Target, a bacterial OB-fold domain-containing protein from Bacteriovoracales: MNKLFLTTLIFILTSCGSSKTFLGQKQGSVYSSTILKRNPSDGAEVALKARIHKKLKNNYYLVQDQEGMILVRIPEKLFGLDTDYNYQTLFLLKGETDNESKHFYVEIEELEVIKP

Starting binder, an antibody Fv: VH: EVQLQQSGPELVQPGASVKISCKTSGYTYTDDEIHWVKQSHGKSLEWIGGIYLGSGHTSYKQSFKDKATLTVDKSSSTAYMELNSLTSEDSAVYYCATGFFLYWGQGTLVTVSA VL: DILLTQSPAILSVSPGERVSFSCRASQSILEVLHWFQQRINGSPRLLIEYASTLQSGIPSRFSGSGSGTDFTLTINSVESEDIADYYCQQGLYLPPTFGSGTKLEIK

Computed backbone of the complex, before any changes:
Amino acid sequence: MNKLFLTTLIFILTSCGSSKTFLGQKQGSVYSSTILKRNPSDGAEVALKARIHKKLKNNYYLVQDQEGMILVRIPEKLFGLDTDYNYQTLFLLKGETDNESKHFYVEIEELEVIKP
Amino acid sequence: EVQLQQSGPELVQPGASVKISCKTSGYTYTDDEIHWVKQSHGKSLEWIGGIYLGSGHTSYKQSFKDKATLTVDKSSSTAYMELNSLTSEDSAVYYCATGFFLYWGQGTLVTVSA
Amino acid sequence: DILLTQSPAILSVSPGERVSFSCRASQSILEVLHWFQQRINGSPRLLIEYASTLQSGIPSRFSGSGSGTDFTLTINSVESEDIADYYCQQGLYLPPTFGSGTKLEIK
């Protein structure tokens, strides 16, 4: 590959910056249930701090913060073996908004218990 | 036990305002919401709005946004609803209820003398 | 706003009969549908939450079923103390809304 390292390097430097998936995300930005429901979007990465109020069918949950409730979906695998919680446990829930289904909700991708 | 005690009945003239209290007891949880519900004679229940006791955040049914004002006094664990510019259509029983409507106050009868 | 349509408006039955109350939502509310009893001069009383979960202290003759848009409250053997108005309420969407109610009468 005679002088081709330049061409390949250019592609790597210019196209590998798919940074919109890594660097442009709102990691650590916590939104309230009110703000999320007022501006329902599809495919936005969001976080919220909430307590689980009720588990519904198909791994949907109603979660509650200090402003209201919001519908989320939490795949069972995200609850680790040692995830012990009750109605008072505060979670940091991170995921992606879904506004293409019959219901607006957040598909949760990560959760952690917020210790007092 | 959770208990909600509302203020007593009100007889008022058109155009006046009334402020109904709802004293809560037995709460250990600051994220609870107090809802307010109207029931006119012979009619169903109608949600007016709610207020979160900890944050003070309010939500209102659109038709009540200019009629009702919800407040909370955290030190006395008392929620309030003020109804303004009363008309005969505001004559009803008004309830407060805890989050998820599990516990209800006894109701406050408001009569607007026409 | 989510419209909850209750039918019939009045149920008139004899003691010991099985009765069913219908509630239909104008769009899916999952199972976020609750049932209340209101006796004359009383405050509403939660009977069933989330379509089928019986509240503590409510007699086992009460049961609920449904999901999506169609919901049913059932009393498997009506007693005279069950004379009341019955309301469904959805809690998934703001504003929370109540049905128009079904009055239960005992012949």

The site lay across the target's strands, where L56, Y60, L62, M69 and L71 offered nonpolar surface beside R51, H53, K54, K57 and Q64. It also took in the D65–G68 loop, loop residue H103 and a helical stretch around T34. Numbering runs sequentially along each chain, and the template means the best design at the time. All structures and binding effects here were predicted by a model and should not be taken as experimental results.

## Round 1: heavy D31Y and Y52H

Heavy D31 in CDR-H1 formed a salt bridge with target R51 and touched Q66. Heavy Y52 in CDR-H2 lay along Q64 and Q66–G68, hydrogen bonding to Q64 and the G68 backbone. The complex with both changes was predicted to be looser than with the template. Y31 made only a backbone hydrogen bond to target Q64, and H52 reached only Q66. Either loss could have contributed.

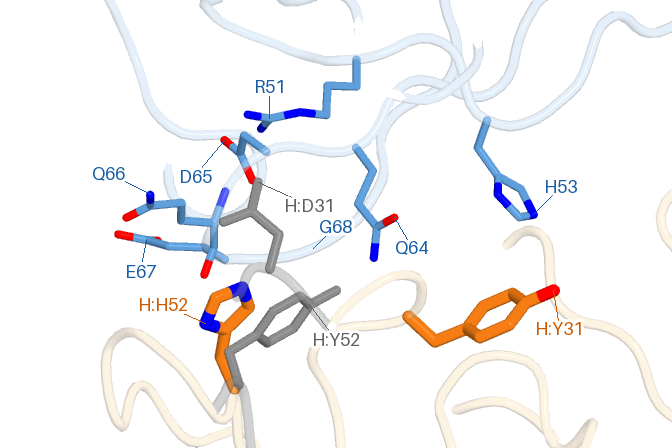
Heavy D31Y and Y52H near target R51, H53 and Q64–G68, with old side chains gray, new ones orange and target residues blue. The close-ups each come from a single predicted structure, whose polar contacts are dashed; the text counts only contacts that most of the models share.

## Round 2: heavy Y52F and light Y50K

Heavy Y52 bonded to target Q64 and G68, while light Y50 in CDR-L2 bonded to H53 and rested against K54, L56 and L62. Judged against the template, this variant's modelled hold was far looser. It could not be placed reliably. Both hydroxyls were gone and a lysine had been put near target K54, but these possible costs could not be separated.

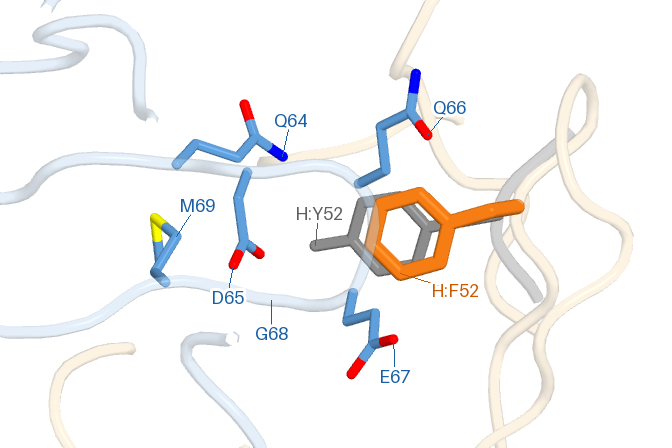
Heavy Y52F, laid onto the template's pose, beside target Q64–M69.

## Round 3: light L30M

Light L30 in CDR-L1 touched target L71 and H103. In silico, L30M raised affinity, and the variant became the template. Methionine kept both contacts and added L56 and Y60, probably because its longer, flexible chain reached further across this nonpolar patch.

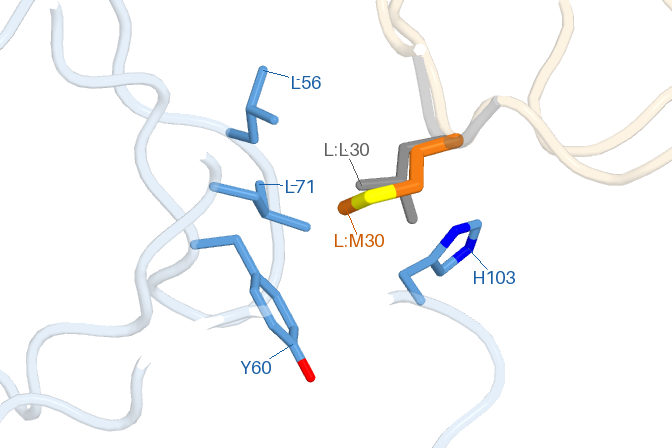
Light L30M among target L56, Y60, L71 and H103.

## Round 4: light M30F and E31D

Light M30 covered target L56, Y60, L71 and H103. Its neighbour E31 lay against L56 and K57 and hydrogen bonded to the K57 backbone. Relative to the template, predicted binding deteriorated sharply, and no dependable pose emerged. The rigid ring may have fitted poorly, or aspartate may have been too short to reach the backbone.

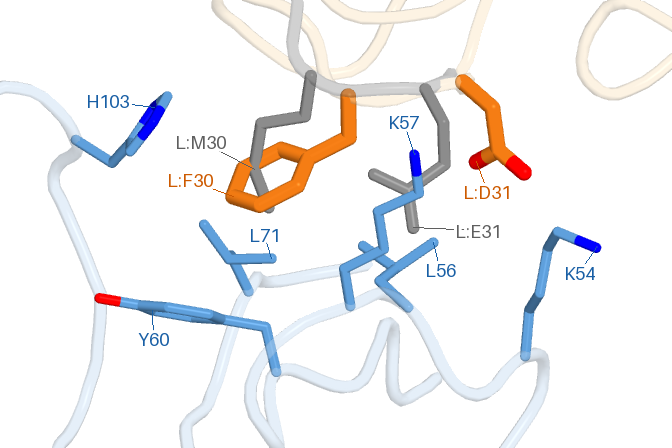
Light M30F and E31D with target K54, L56, K57, Y60, L71 and H103.

## Round 5: light E31Y

Light E31, the partner of target L56 and K57, was changed alone. The resulting complex was predicted to be much looser than with the template. Its pose was uncertain, so new contacts could not be read. Glutamate's reach and its ability to accept a backbone hydrogen bond probably mattered, as may its charge on this lysine-rich stretch.

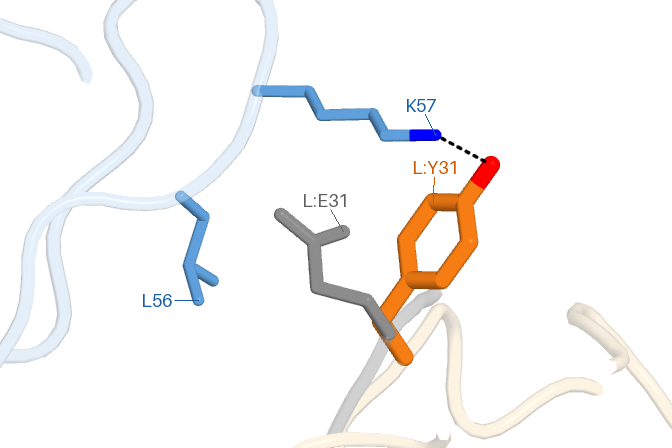
Light E31Y beside target L56 and K57.

## Round 6: heavy F100L

Heavy F100 in CDR-H3 sat against target H53, Q64 and M69. With leucine there, the computed hold was looser than the template's. L100 touched only H53, and heavy Y29 also lost a contact with target Y87. The smaller side chain apparently could not span the surface that the flat ring had covered.

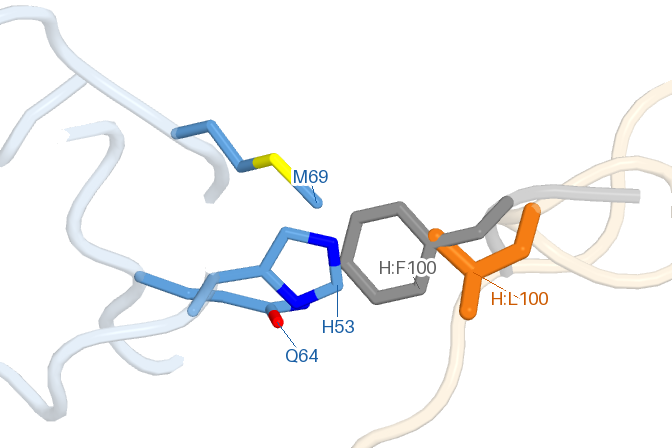
Heavy F100L with target H53, Q64 and M69.

## Round 7: heavy Y52H

Heavy Y52, which ran along target Q64 and Q66–G68, was now changed alone. In silico, Y52H lowered affinity. Histidine touched Q66 and bonded to its backbone but missed Q64, E67 and G68. Heavy Y29 also lost target Y87, and heavy D31 lost a hydrogen bond to Q66. The shorter ring probably lacked the reach to tie down the loop.

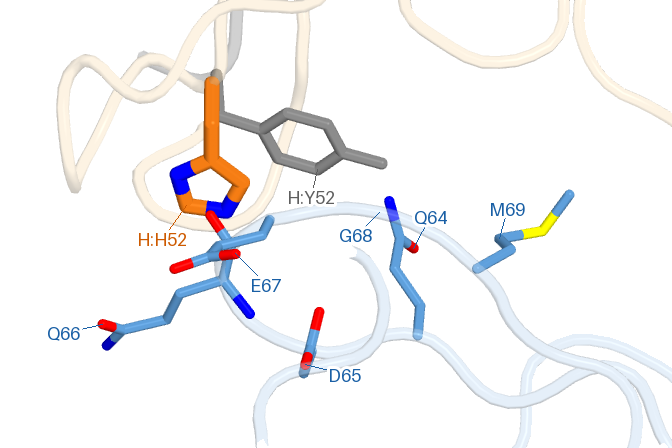
Heavy Y52H beside target Q64–M69.

## Round 8: heavy D31N and F100L

In the template, heavy D31 paired with target R51 and bonded to Q66, and heavy F100 covered H53, Q64 and M69. Predicted binding deteriorated with the two changes. N31 only grazed R51, Q64 and Q66, L100 kept just H53, and the contact between heavy Y29 and target Y87 disappeared. Since F100L had been unfavorable alone, this said little about D31N.

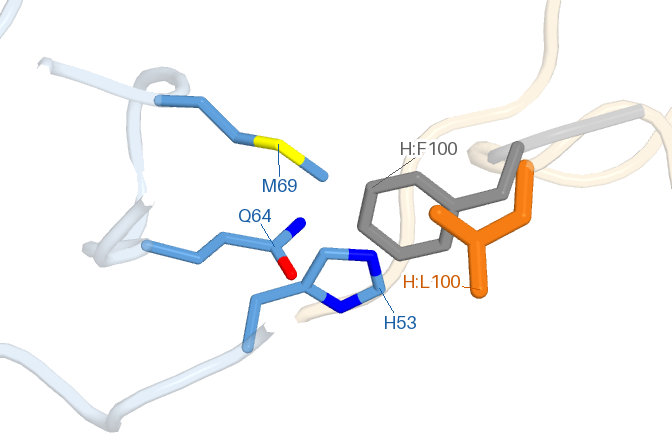
Heavy F100L near target H53, Q64 and M69.

## Round 9: heavy D31N and L102A

Heavy D31 engaged target R51 and Q66, whereas heavy L102 in CDR-H3 had no lasting contact with the target. The modelled complex was tighter than with the template, and both changes were carried forward. N31 rested against Q64 without the salt bridge, and A102 stayed clear of the target. The contacts did not explain the gain or assign it to either change, but the salt bridge appeared dispensable.

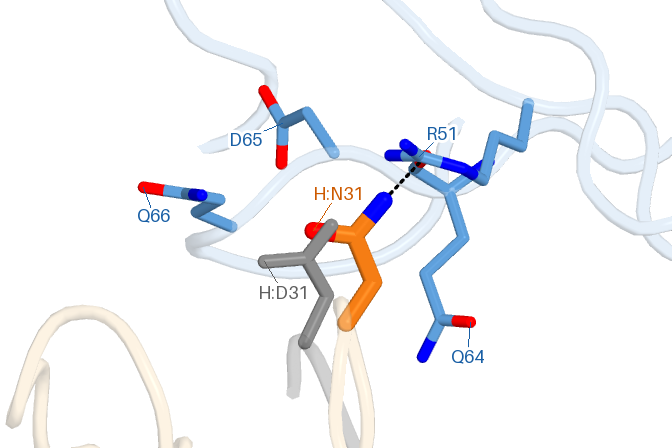
Heavy D31N with target R51 and Q64–Q66.

## Round 10: heavy Y52R

Heavy Y52 still held target Q64 and the Q66–G68 turn. Judged against the template, the arginine variant's predicted hold was far looser. R52 touched Q66 and E67 and bonded to the Q66 backbone, but lost Q64 and G68. Heavy S55 stopped packing against Q66, while light L92 picked up L71. Length and a positive charge near E67 seemingly could not replace a rigid ring with a well-placed hydroxyl.

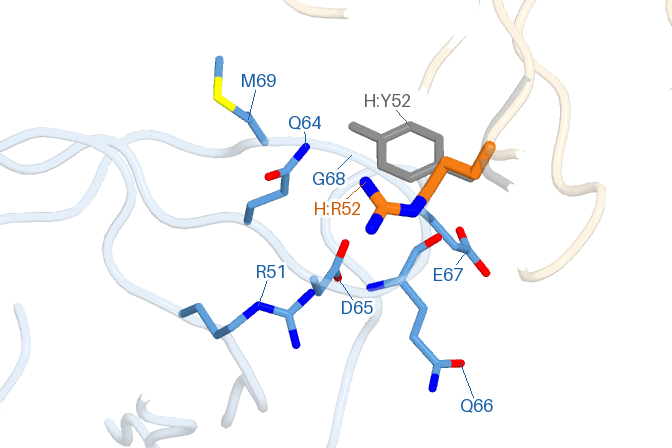
Heavy Y52R near target R51 and Q64–M69.

## Round 11: heavy H57Q and light E31A

Heavy H57 in CDR-H2 touched target T34 and E67, and light E31 held L56 and K57. In silico, the pair lowered affinity greatly and left the pose unresolved. Alanine could not supply glutamate's side-chain hydrogen bond, which may have been reason enough, so the effect of H57Q remained unknown.

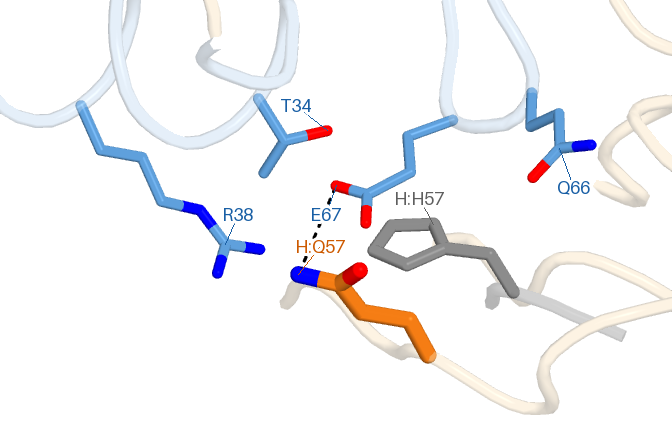
Heavy H57Q with target T34, R38, Q66 and E67.

## Round 12: light Y93E

Light Y93 in CDR-L3 hydrogen bonded to target H103. With Y93E, predicted binding stayed about the same, and the template was kept. E93 only brushed H103, but light L92 came into contact with that histidine. Either the bond was worth little or the new packing offset its loss.

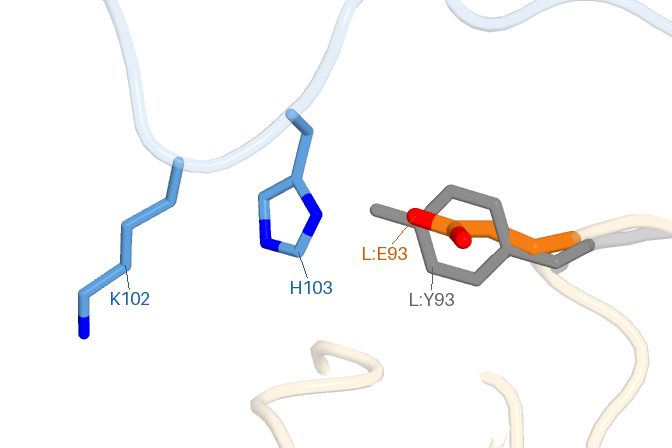
Light Y93E beside target K102 and H103.

## Round 13: heavy F100Y and light E31F

Heavy F100 lay on target H53, Q64 and M69, and light E31 on L56 and K57. The complex bearing both changes was predicted to be much looser than with the template. The binder sat differently, with Y100 touching H53 and K54 and bonding to the H53 backbone, and F31 touching L56 and H103. Losing the K57 bond may have freed it to shift, although the added hydroxyl could also have contributed.

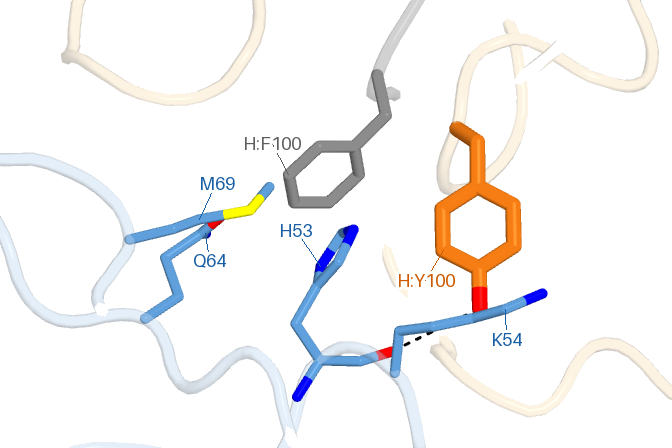
Heavy F100Y among target H53, K54, Q64 and M69.

## Round 14: heavy F100L

F100L was tried on the current template, where the heavy-chain ring still covered target H53, Q64 and M69. The modelled hold was again looser. Leucine kept only H53, and no losses were seen elsewhere this time, which pointed to the missing Q64 and M69 packing as the cause.

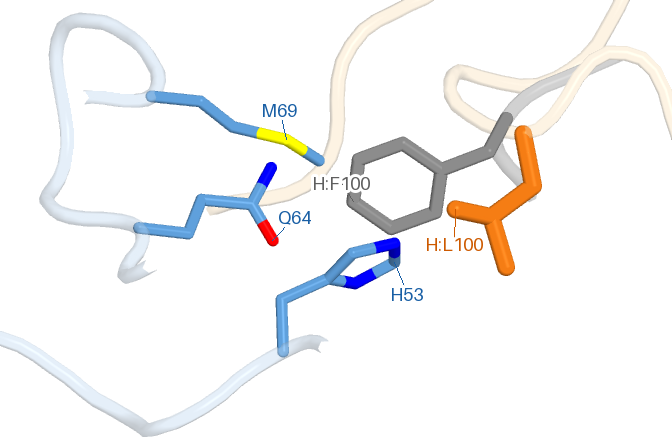
Heavy F100L beside target H53, Q64 and M69.

## Round 15: light E49W and Y93T

Light E49, a framework residue, made glancing contact with target K54, and light Y93 bonded to H103. In silico, the two changes lowered affinity. W49 merely skimmed H53, and T93 had no stable contact. Giving up the H103 bond had been tolerated in round 12, so the cause may have been tryptophan's bulk, the lost charge near K54 or threonine itself.

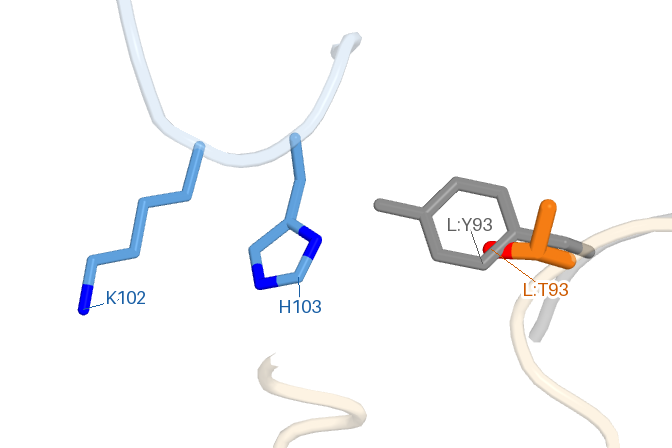
Light Y93T with target K102 and H103.

## Round 16: heavy Y29N and light L94E

Neither heavy Y29 in CDR-H1 nor light L94 in CDR-L3 touched the target consistently in this template. Predicted binding improved, and both changes were kept. E94 formed a salt bridge with target K37 in the helix, light L92 gained contact with L71, and N29 remained off the target. The new charge pair was a plausible cause, though neither change was tested alone.

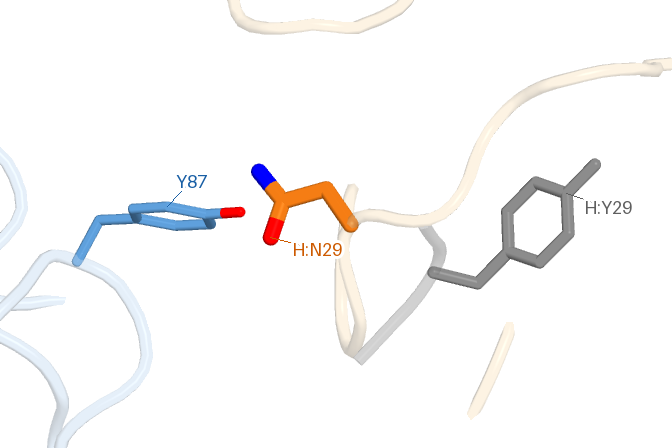
Heavy Y29N shown with target Y87.

## Round 17: heavy N29F and light E31N

Heavy N29 had no regular target partner, while light E31 still held L56 and the K57 backbone. The computed complex was far looser than with the template. F29 found no steady partner, and light N31 only grazed L56. Packing was also lost between heavy Y52 and target Q64, heavy S55 and Q66, and light L92 and L71. As in earlier rounds, removing the glutamate may have unsettled the wider interface, but N29F could not be cleared.

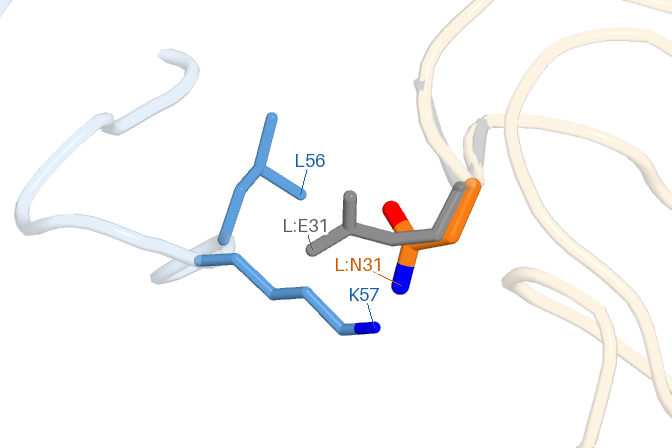
Light E31N beside target L56 and K57.

## The final design and the target's preferences

The best design came from round 16 and carried heavy Y29N, D31N and L102A with light L30M and L94E. It was predicted to bind far better than the starting Fv, with a confidently modelled interface.

Final sequence: VH: EVQLQQSGPELVQPGASVKISCKTSGYTNTNDEIHWVKQSHGKSLEWIGGIYLGSGHTSYKQSFKDKATLTVDKSSSTAYMELNSLTSEDSAVYYCATGFFAYWGQGTLVTVSA VL: DILLTQSPAILSVSPGERVSFSCRASQSIMEVLHWFQQRINGSPRLLIEYASTLQSGIPSRFSGSGSGTDFTLTINSVESEDIADYYCQQGLYEPPTFGSGTKLEIK

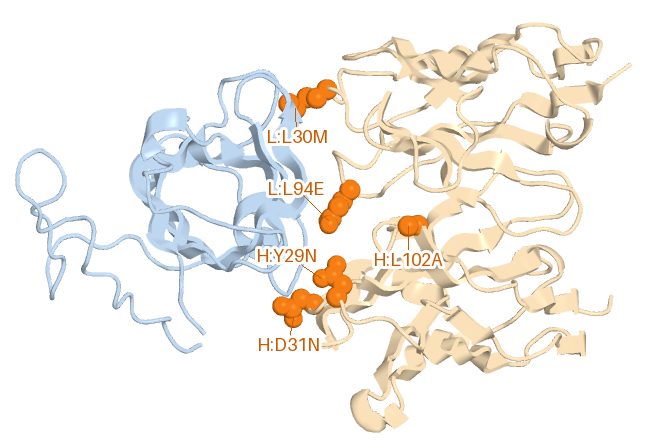
The final complex, with the target pale blue, the binder pale orange and side chains that differ from the start as orange spheres.

The predictions favored tyrosine at heavy 52 to bond with target Q64 and G68, phenylalanine at heavy 100 to span H53, Q64 and M69, and glutamate at light 31 to hold the K57 backbone. They also favored flexible, nonpolar methionine at light 30 against L56, Y60 and L71 and, less certainly, an acid at light 94 facing K37. Light V32 and Y50 covered L56 and L62, and heavy S55 and H57 met Q66, E67 and T34, although none was tested alone. The R51 salt bridge and light Y93's bond to H103 looked less essential.

The predictions argued against histidine or arginine at heavy 52 and leucine at heavy 100. Above all, they argued against replacing light E31, since every variant lacking it was expected to bind far more weakly, though only E31Y was tried by itself.